# Changing a Minibinder's Side Chains Against a Bacterial Oxidase-Like Domain

A glutamate projects from a helix on our target, a pyridoxamine 5'-phosphate oxidase N-terminal domain-containing protein from a Gammaproteobacteria bacterium. Threonine and lysine follow a turn later, while a second helix offers isoleucine and alanines. A 91-residue minibinder meets this surface with its strands and loops.

Target sequence: MTSIRSVNGSSRRELSEIECAEVLARPISATIAFLDGDGFPRMAPCWFLWSEEAFHTTSEPDKYHVKCLSANSRGSFCVEVADVTPSSRSNKQVKGIGRFEIVREGITEITSELWTKYLGTTKADGLSDNGRIVLRLRPDSISAHGSEFSLKRE

Starting binder: MSYYDLPRAAEIDDNYVIVLYNPERNFVQIYIYIKGKTYKLYAPPLNGEYILKSLNGKDLTLKLDKEGKVIKIEGDVPKELVEELIKEAFQ

Predicted complex (target, then binder):
Amino acid sequence: MTSIRSVNGSSRRELSEIECAEVLARPISATIAFLDGDGFPRMAPCWFLWSEEAFHTTSEPDKYHVKCLSANSRGSFCVEVADVTPSSRSNKQVKGIGRFEIVREGITEITSELWTKYLGTTKADGLSDNGRIVLRLRPDSISAHGSEFSLKRE
Amino acid sequence: MSYYDLPRAAEIDDNYVIVLYNPERNFVQIYIYIKGKTYKLYAPPLNGEYILKSLNGKDLTLKLDKEGKVIKIEGDVPKELVEELIKEAFQ
Repeated sequence: MTSIRSVNGSSRRELSEIECAEVLARPISATIAFLDGDGFPRMAPCWFLWSEEAFHTTSEPDKYHVKCLSANSRGSFCVEVADVTPSSRSNKQVKGIGRFEIVREGITEITSELWTKYLGTTKADGLSDNGRIVLRLRPDSISAHGSEFSLKRE
Repeated sequence: MSYYDLPRAAEIDDNYVIVLYNPERNFVQIYIYIKGKTYKLYAPPLNGEYILKSLNGKDLTLKLDKEGKVIKIEGDVPKELVEELIKEAFQ
């Protein structure tokens, strides 16, 4: 139970299962994190699907993050969103850690679902899935949290 | 005029639906979780109706009117529960 009578009343809370599912369903960018050859953390934005309790994205196989993840599969993802009104802000985030695996099957199906989710079409002109791969992370753990802010005037 | 229109959701017991509307693309996404199975449905609105299908076209099809009322459900799902979830989410 929180009191929202004060200005900027804020408490960090765990998201419910349906709230987590809602964040993961949104057509917003995710950020993945991975390690380069020197062990430095790197990040890349991507489109994603949450399916079968796993994070999925696609990539051309020669991209930098694919090379890094092939050498060290440890990685993570972060998806975050803010819902803003004139008097309130609700921030939500879902993060997961695990190991990315390269999957070379189901590319067409996953690409079609990604394009439908983010573009609203399965017939995006000029896009090709030839030679693309799927990067899949089944999380070892998930952290899902939110904070609410309100401006109250009495 | 943004996909940031507030999402709608409803839950009955451990089953839920999430509805996302993108007014800029005039596109609806519905995620339904029923007894451990997830259905992801997509469609643009058509002539005052939404005909939403899973991407393979075989698992579930919903026909909704422009107010979100369920007109028809095709699929091996508990249809009364799906209808009530969608009704609650759109209201």

The structures and binding effects described here may be plausible, but all are computed rather than measured. Each trial makes changes to the working design, the best binder so far, and is judged against it.

## Leu6→Ser, Arg25→His, Gln29→Leu, Tyr31→Val

Loop residue Leu6 rests on target Asp83, and Arg25 grazes target Tyr118 and Leu119. On strand 3, Gln29 hydrogen-bonds to the target's Lys117 backbone and Tyr31 covers its Ala25. What does replacing all four do?

Prediction: The variant underperforms in silico. His25 meets target Leu119, but Ser6 disengages, and Leu29 and Val31 only brush target Ala25. Lost packing and the missing hydrogen bond may both contribute.

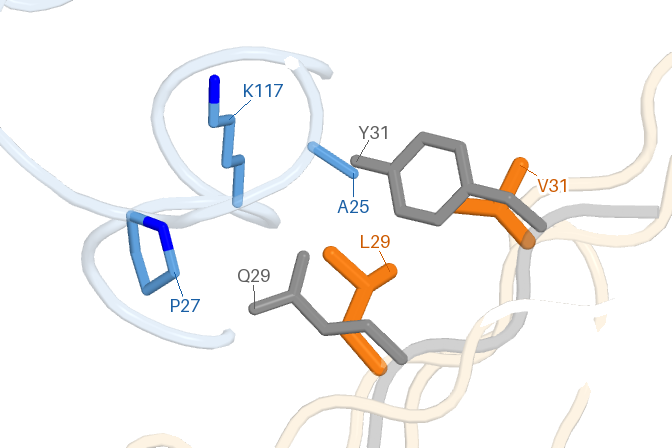
Gln29→Leu and Tyr31→Val near target Ala25, Pro27 and Lys117, with old side chains gray, new ones orange and target residues blue. The close-ups each come from a single predicted structure, whose polar contacts are dashed; the text goes by what most predictions agree on, which may be fewer bonds.

## Ala9→Ile, Ile18→Gln, Arg25→Glu, Leu55→Phe

The binder's strand residues Ala9 and Ile18 lie against the helix bearing the target's own Ile18. In the loops, Arg25 skims target Leu119 and Leu55 touches target Glu113. How do these substitutions fare?

Prediction: They underperform badly in silico, leaving no reliable pose. Crowding at position 9 or polarity at 18 could spoil a nonpolar fit.

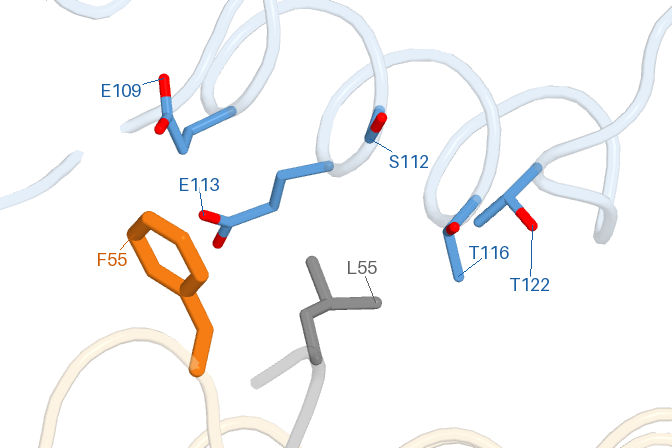
Leu55→Phe, overlaid on the earlier pose, near target Ser112, Glu113 and Thr116.

## Leu20→Val, Pro23→Lys, Gln29→Asn, Tyr33→Lys

Leu20, on strand 2, contacts target Ala25 and Arg26, while Gln29 bonds to the target's Lys117 backbone. Pro23 in a loop and Tyr33 on strand 3 have no lasting partners. What comes of two shorter side chains and two lysines?

Prediction: This combination outperforms the start in silico and becomes the working design. Lys33 forms a salt bridge with target Glu17, and Asn29 bonds to the target's Thr116 backbone. Val20 makes only light contact, and Lys23 stays free. The new polar pairings plausibly help, though no change is isolated.

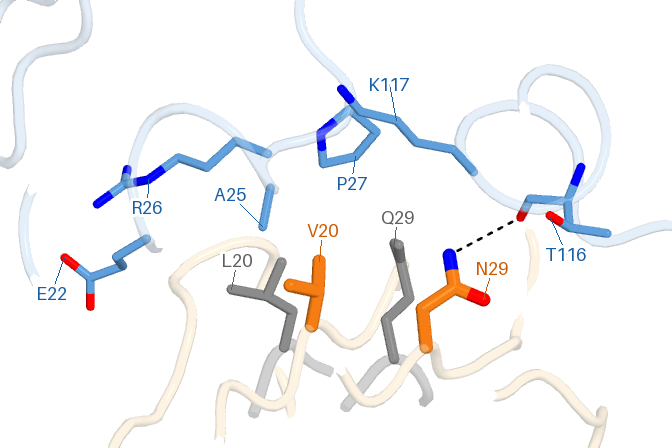
Leu20→Val and Gln29→Asn with target Ala25, Arg26, Thr116 and Lys117.

## Asn56→Arg

Loop residue Asn56 has no stable contact with the target. Does a long, positive side chain matter here?

Prediction: In silico, arginine outperforms asparagine, and it is kept. Arg56 lies against target Glu109 and Glu113, forms a salt bridge with the latter and hydrogen-bonds to target Ser51. Its reach and charge seem well suited to this acidic patch.

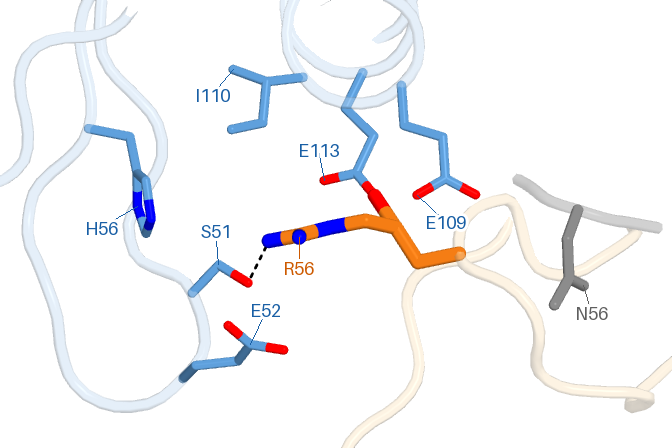
Asn56→Arg, with the old binder overlaid on the new pose, near target Ser51, Glu109 and Glu113.

## Pro7→Tyr

Pro7 sits in a loop against target Glu22 and Arg26. What happens with tyrosine there?

Prediction: The change underperforms in silico. Tyr7 retains the packing and adds hydrogen bonds to target Arg26 and Asp83, so contacts don't explain the result. Proline's rigidity may help shape the loop.

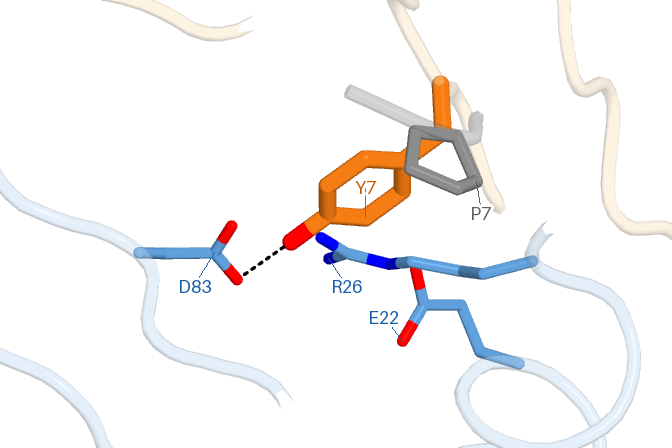
Pro7→Tyr beside target Glu22, Arg26 and Asp83.

## Tyr4→Lys, Phe27→Tyr, Lys40→Glu, Leu55→Ser

Loop residue Tyr4 covers target Arg26, Pro27 and Ile28, and strand 3's Phe27 meets target Leu119 and Gly120. Lys40, on strand 4, hydrogen-bonds to the target's Thr116 and Glu113 backbone, and Leu55 touches those same residues. How does this more polar set perform?

Prediction: It underperforms by a wide margin in silico. Tyr27, Glu40 and Ser55 all find hydrogen bonds, but Lys4 leaves the target loop and Asn29 loses its bond. Glu40 also brings negative charge toward an acidic surface, probably at a cost.

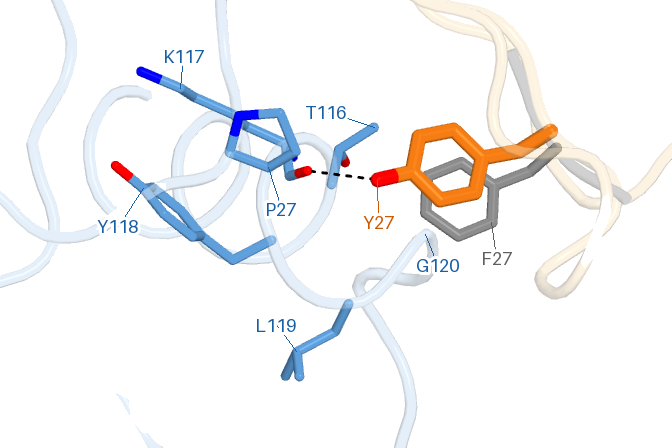
Phe27→Tyr near target Lys117, Leu119 and Gly120.

## Lys40→Arg

Lys40 donates hydrogen bonds to the target's Glu113 backbone and Thr116. Does the kind of positive side chain matter?

Prediction: The two are about level in silico, so lysine stays. Arg40 keeps those bonds and adds a salt bridge to target Glu113, while Arg56 loses its bond to target Ser51. Gain and loss may cancel.

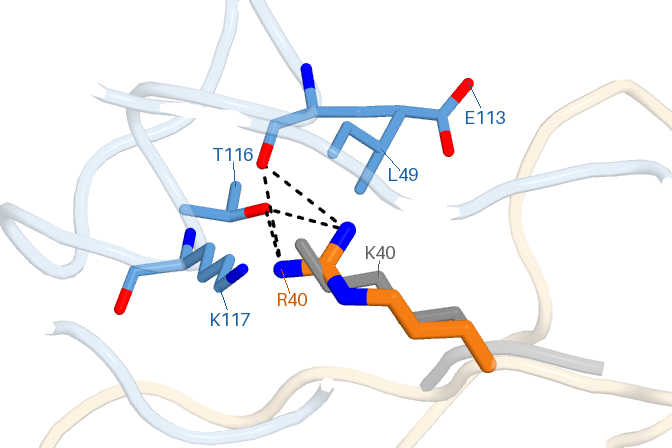
Lys40→Arg among target Leu49, Glu113, Thr116 and Lys117.

## Ala10→Ile, Glu11→Tyr, Asn29→Gln

On strand 1, Ala10 grazes target Ile18 and Glu11 leans on it. Asn29 bonds to the target's Thr116 backbone. What if all three grow?

Prediction: The enlarged variant underperforms severely in silico and has no dependable placement. Crowding is possible, but without a pose the cause remains open.

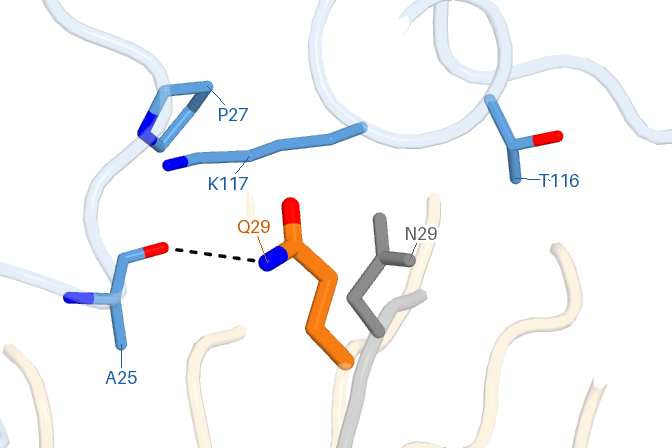
Asn29→Gln with target Ala25, Pro27, Thr116 and Lys117.

## Tyr4→Phe

Tyr4 lies across target Arg26, Pro27 and Ile28. What does removing its hydroxyl do?

Prediction: Phenylalanine underperforms tyrosine in silico. The ring loses steady contact and Lys40 loses its hydrogen bonds, although Val20 and Phe27 gain packing. The hydroxyl may help seat the loop, with effects across the interface.

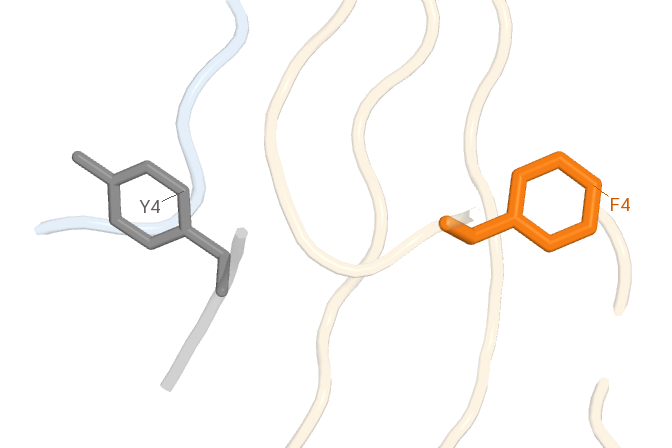
Tyr4→Phe, with the old binder overlaid on the new pose and no target residue close enough to draw.

## Pro7→Ile, Asn29→Gln, Lys33→Tyr, Arg56→Asn

Pro7 touches target Glu22 and Arg26. Asn29, Lys33 and Arg56 make polar links to target Thr116, Glu17 and Glu113, respectively. What follows from replacing the proline and restoring three starting residues?

Prediction: In silico, the result greatly underperforms the working design. The binder shifts, and the salt bridges from positions 33 and 56 vanish, a likely part of the cost. Ile7 keeps proline's partners, while Gln29 bonds to the target's Ala25 backbone.

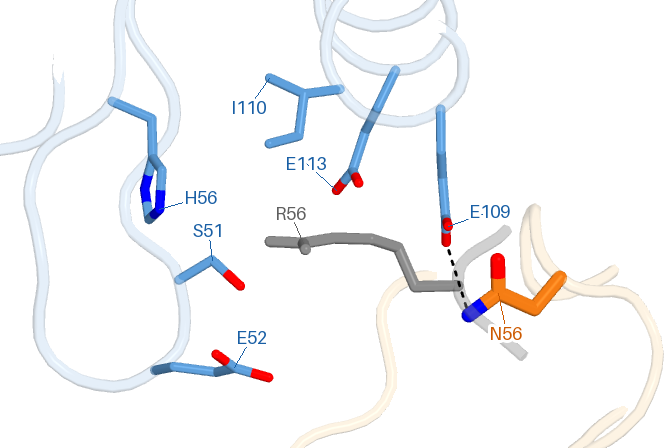
Arg56→Asn near target Ser51, Glu109 and Glu113.

## Tyr4→Ala, Ala10→Lys, Tyr42→Ile, Arg56→Leu

Tyr4 covers the target's Pro27 loop, Ala10 brushes target Ile18, and Arg56 pairs with target Glu113. Strand 4's Tyr42 contacts target Thr116, Gly120 and Thr122, bonding to the glycine's backbone. How does the design respond?

Prediction: It underperforms heavily in silico. The pose moves, Ala4 and Leu56 lose touch, and Lys10 remains marginal. Ile42 still meets target Thr116 and Gly120. Giving up both Tyr4 and Arg56 probably explains much of the drop.

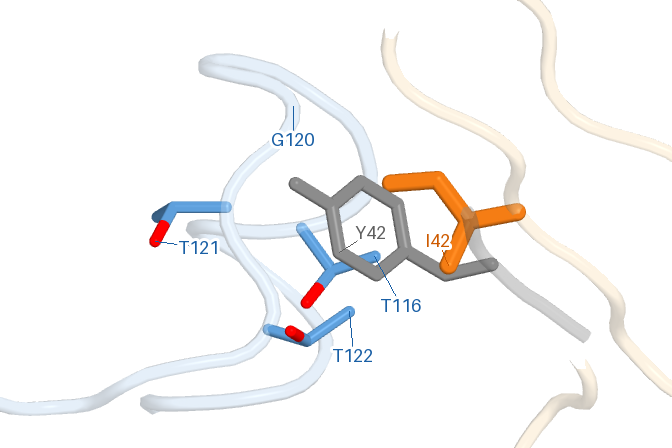
Tyr42→Ile beside target Thr116, Gly120 and Thr122.

## Ala9→Leu, Tyr16→Glu, Asn29→Gln, Tyr42→Pro

Ala9 meets target Ile18, and strand 2's Tyr16 spans target Glu17, Ile18 and Ala21. Asn29 and Tyr42 both engage target Thr116. What do changes across four strands bring?

Prediction: The variant underperforms sharply in silico, and no trustworthy pose emerges. Proline can disrupt a strand, and Glu16 might repel target Glu17, but neither is tested alone.

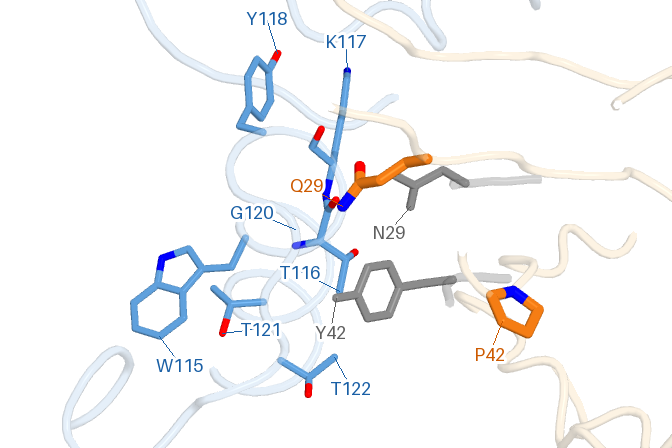
Tyr42→Pro and Asn29→Gln, overlaid on the earlier pose, near target Thr116, Lys117 and Gly120.

## Arg56→Pro

Arg56 reaches target Ser51, Glu109 and Glu113. How does a rigid loop residue compare?

Prediction: Proline underperforms in silico. It makes no lasting contact, and Asn29 and Lys40 switch backbone partners. This supports the idea that arginine's reach into the acidic patch matters.

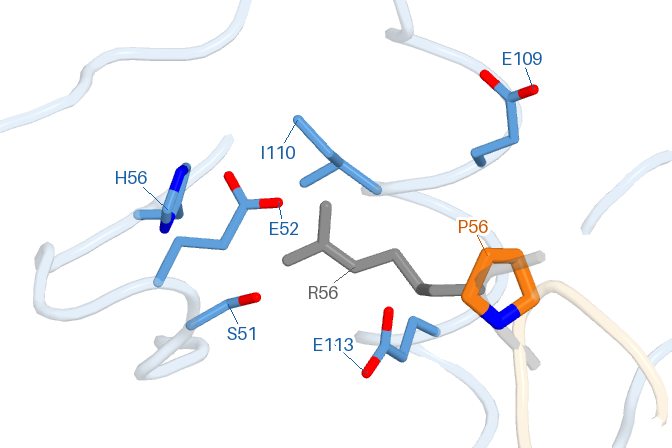
Arg56→Pro near target Ser51, Glu52 and Glu113.

## Asp5→Tyr, Pro7→Tyr, Pro44→Ile

Of these loop residues, only Pro7 steadily touches the target, at its Glu22 and Arg26. What does added bulk do?

Prediction: The variant roughly ties the working design in silico and is not kept. Tyr5 takes over target Pro27 from Tyr4, Tyr7 meets target Arg26, and Ile44 stays free. Since Pro7→Tyr alone underperforms, its companions may be compensating.

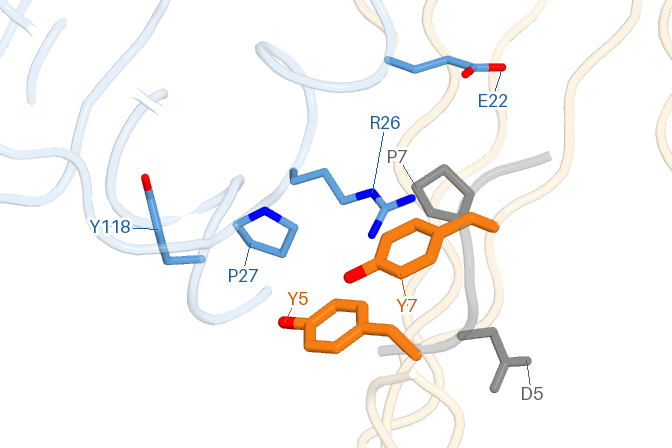
Pro7→Tyr and Asp5→Tyr with target Glu22, Arg26 and Pro27.

## Tyr3→Glu, Tyr42→Phe, Lys72→Ser

In the working design, loop residue Tyr3 and strand 7's Lys72 lack stable target contacts. Tyr42 rests on target Thr116, Gly120 and Thr122 and bonds to the glycine's backbone. What if it loses its hydroxyl while the binder grows more negative?

Prediction: The trio outperforms the working design in silico and is carried forward. Phe42 keeps target Thr116 and Gly120 without the hydrogen bond, Val20 settles against target Pro27, and Glu3 and Ser72 remain unengaged. These contacts don't clearly explain the gain.

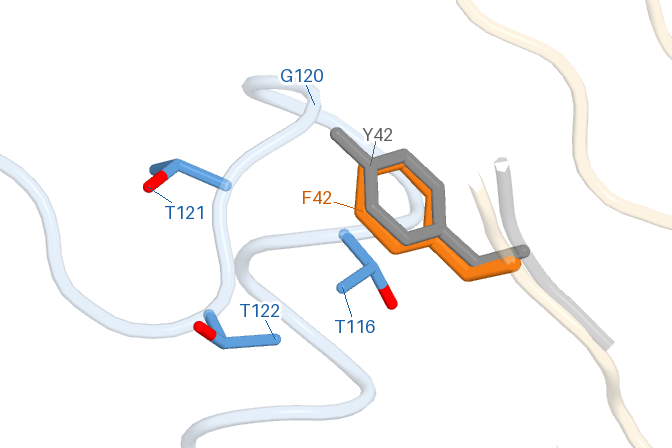
Tyr42→Phe beside target Thr116, Gly120 and Thr122.

## The resulting design

The best design carries Tyr3→Glu, Leu20→Val, Pro23→Lys, Gln29→Asn, Tyr33→Lys, Tyr42→Phe, Asn56→Arg and Lys72→Ser. It far outperforms the start in silico, with a confidently predicted interface.

Final binder: MSEYDLPRAAEIDDNYVIVVYNKERNFVNIYIKIKGKTYKLFAPPLNGEYILKSLRGKDLTLKLDKEGKVISIEGDVPKELVEELIKEAFQ

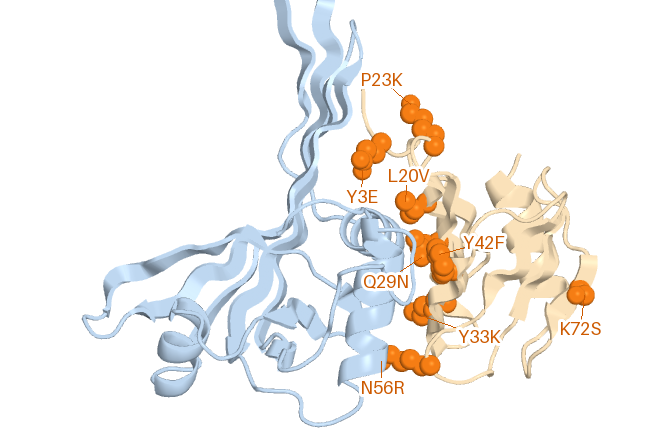
The whole final complex, with the target pale blue, the binder pale orange and side chains that differ from the start as orange spheres.

## What this target wants

The predictions favor positive side chains facing the target's glutamates. Arg56, which ends up bridging target Glu52 and Glu113, has the clearest support. Lys33 pairs with target Glu17, and position 40 accepts lysine or arginine.

They also favor broad packing: Tyr4 and Pro7 around target Arg26; Ala9, Tyr16, Ile18, Val20 and Tyr31 along the target helix from Glu17 to Ala25; and phenylalanines at 27 and 42 beside target Gly120. Asn29 supplies a hydrogen bond to the target backbone, though its value is never isolated.

Single changes argue against phenylalanine at 4, tyrosine at 7 and proline at 56. Grouped changes suggest, less firmly, avoiding bulk on strand 1, negative charge at 16 or 40, and proline in strand 4. Extra hydrogen bonds alone do not guarantee better predicted binding.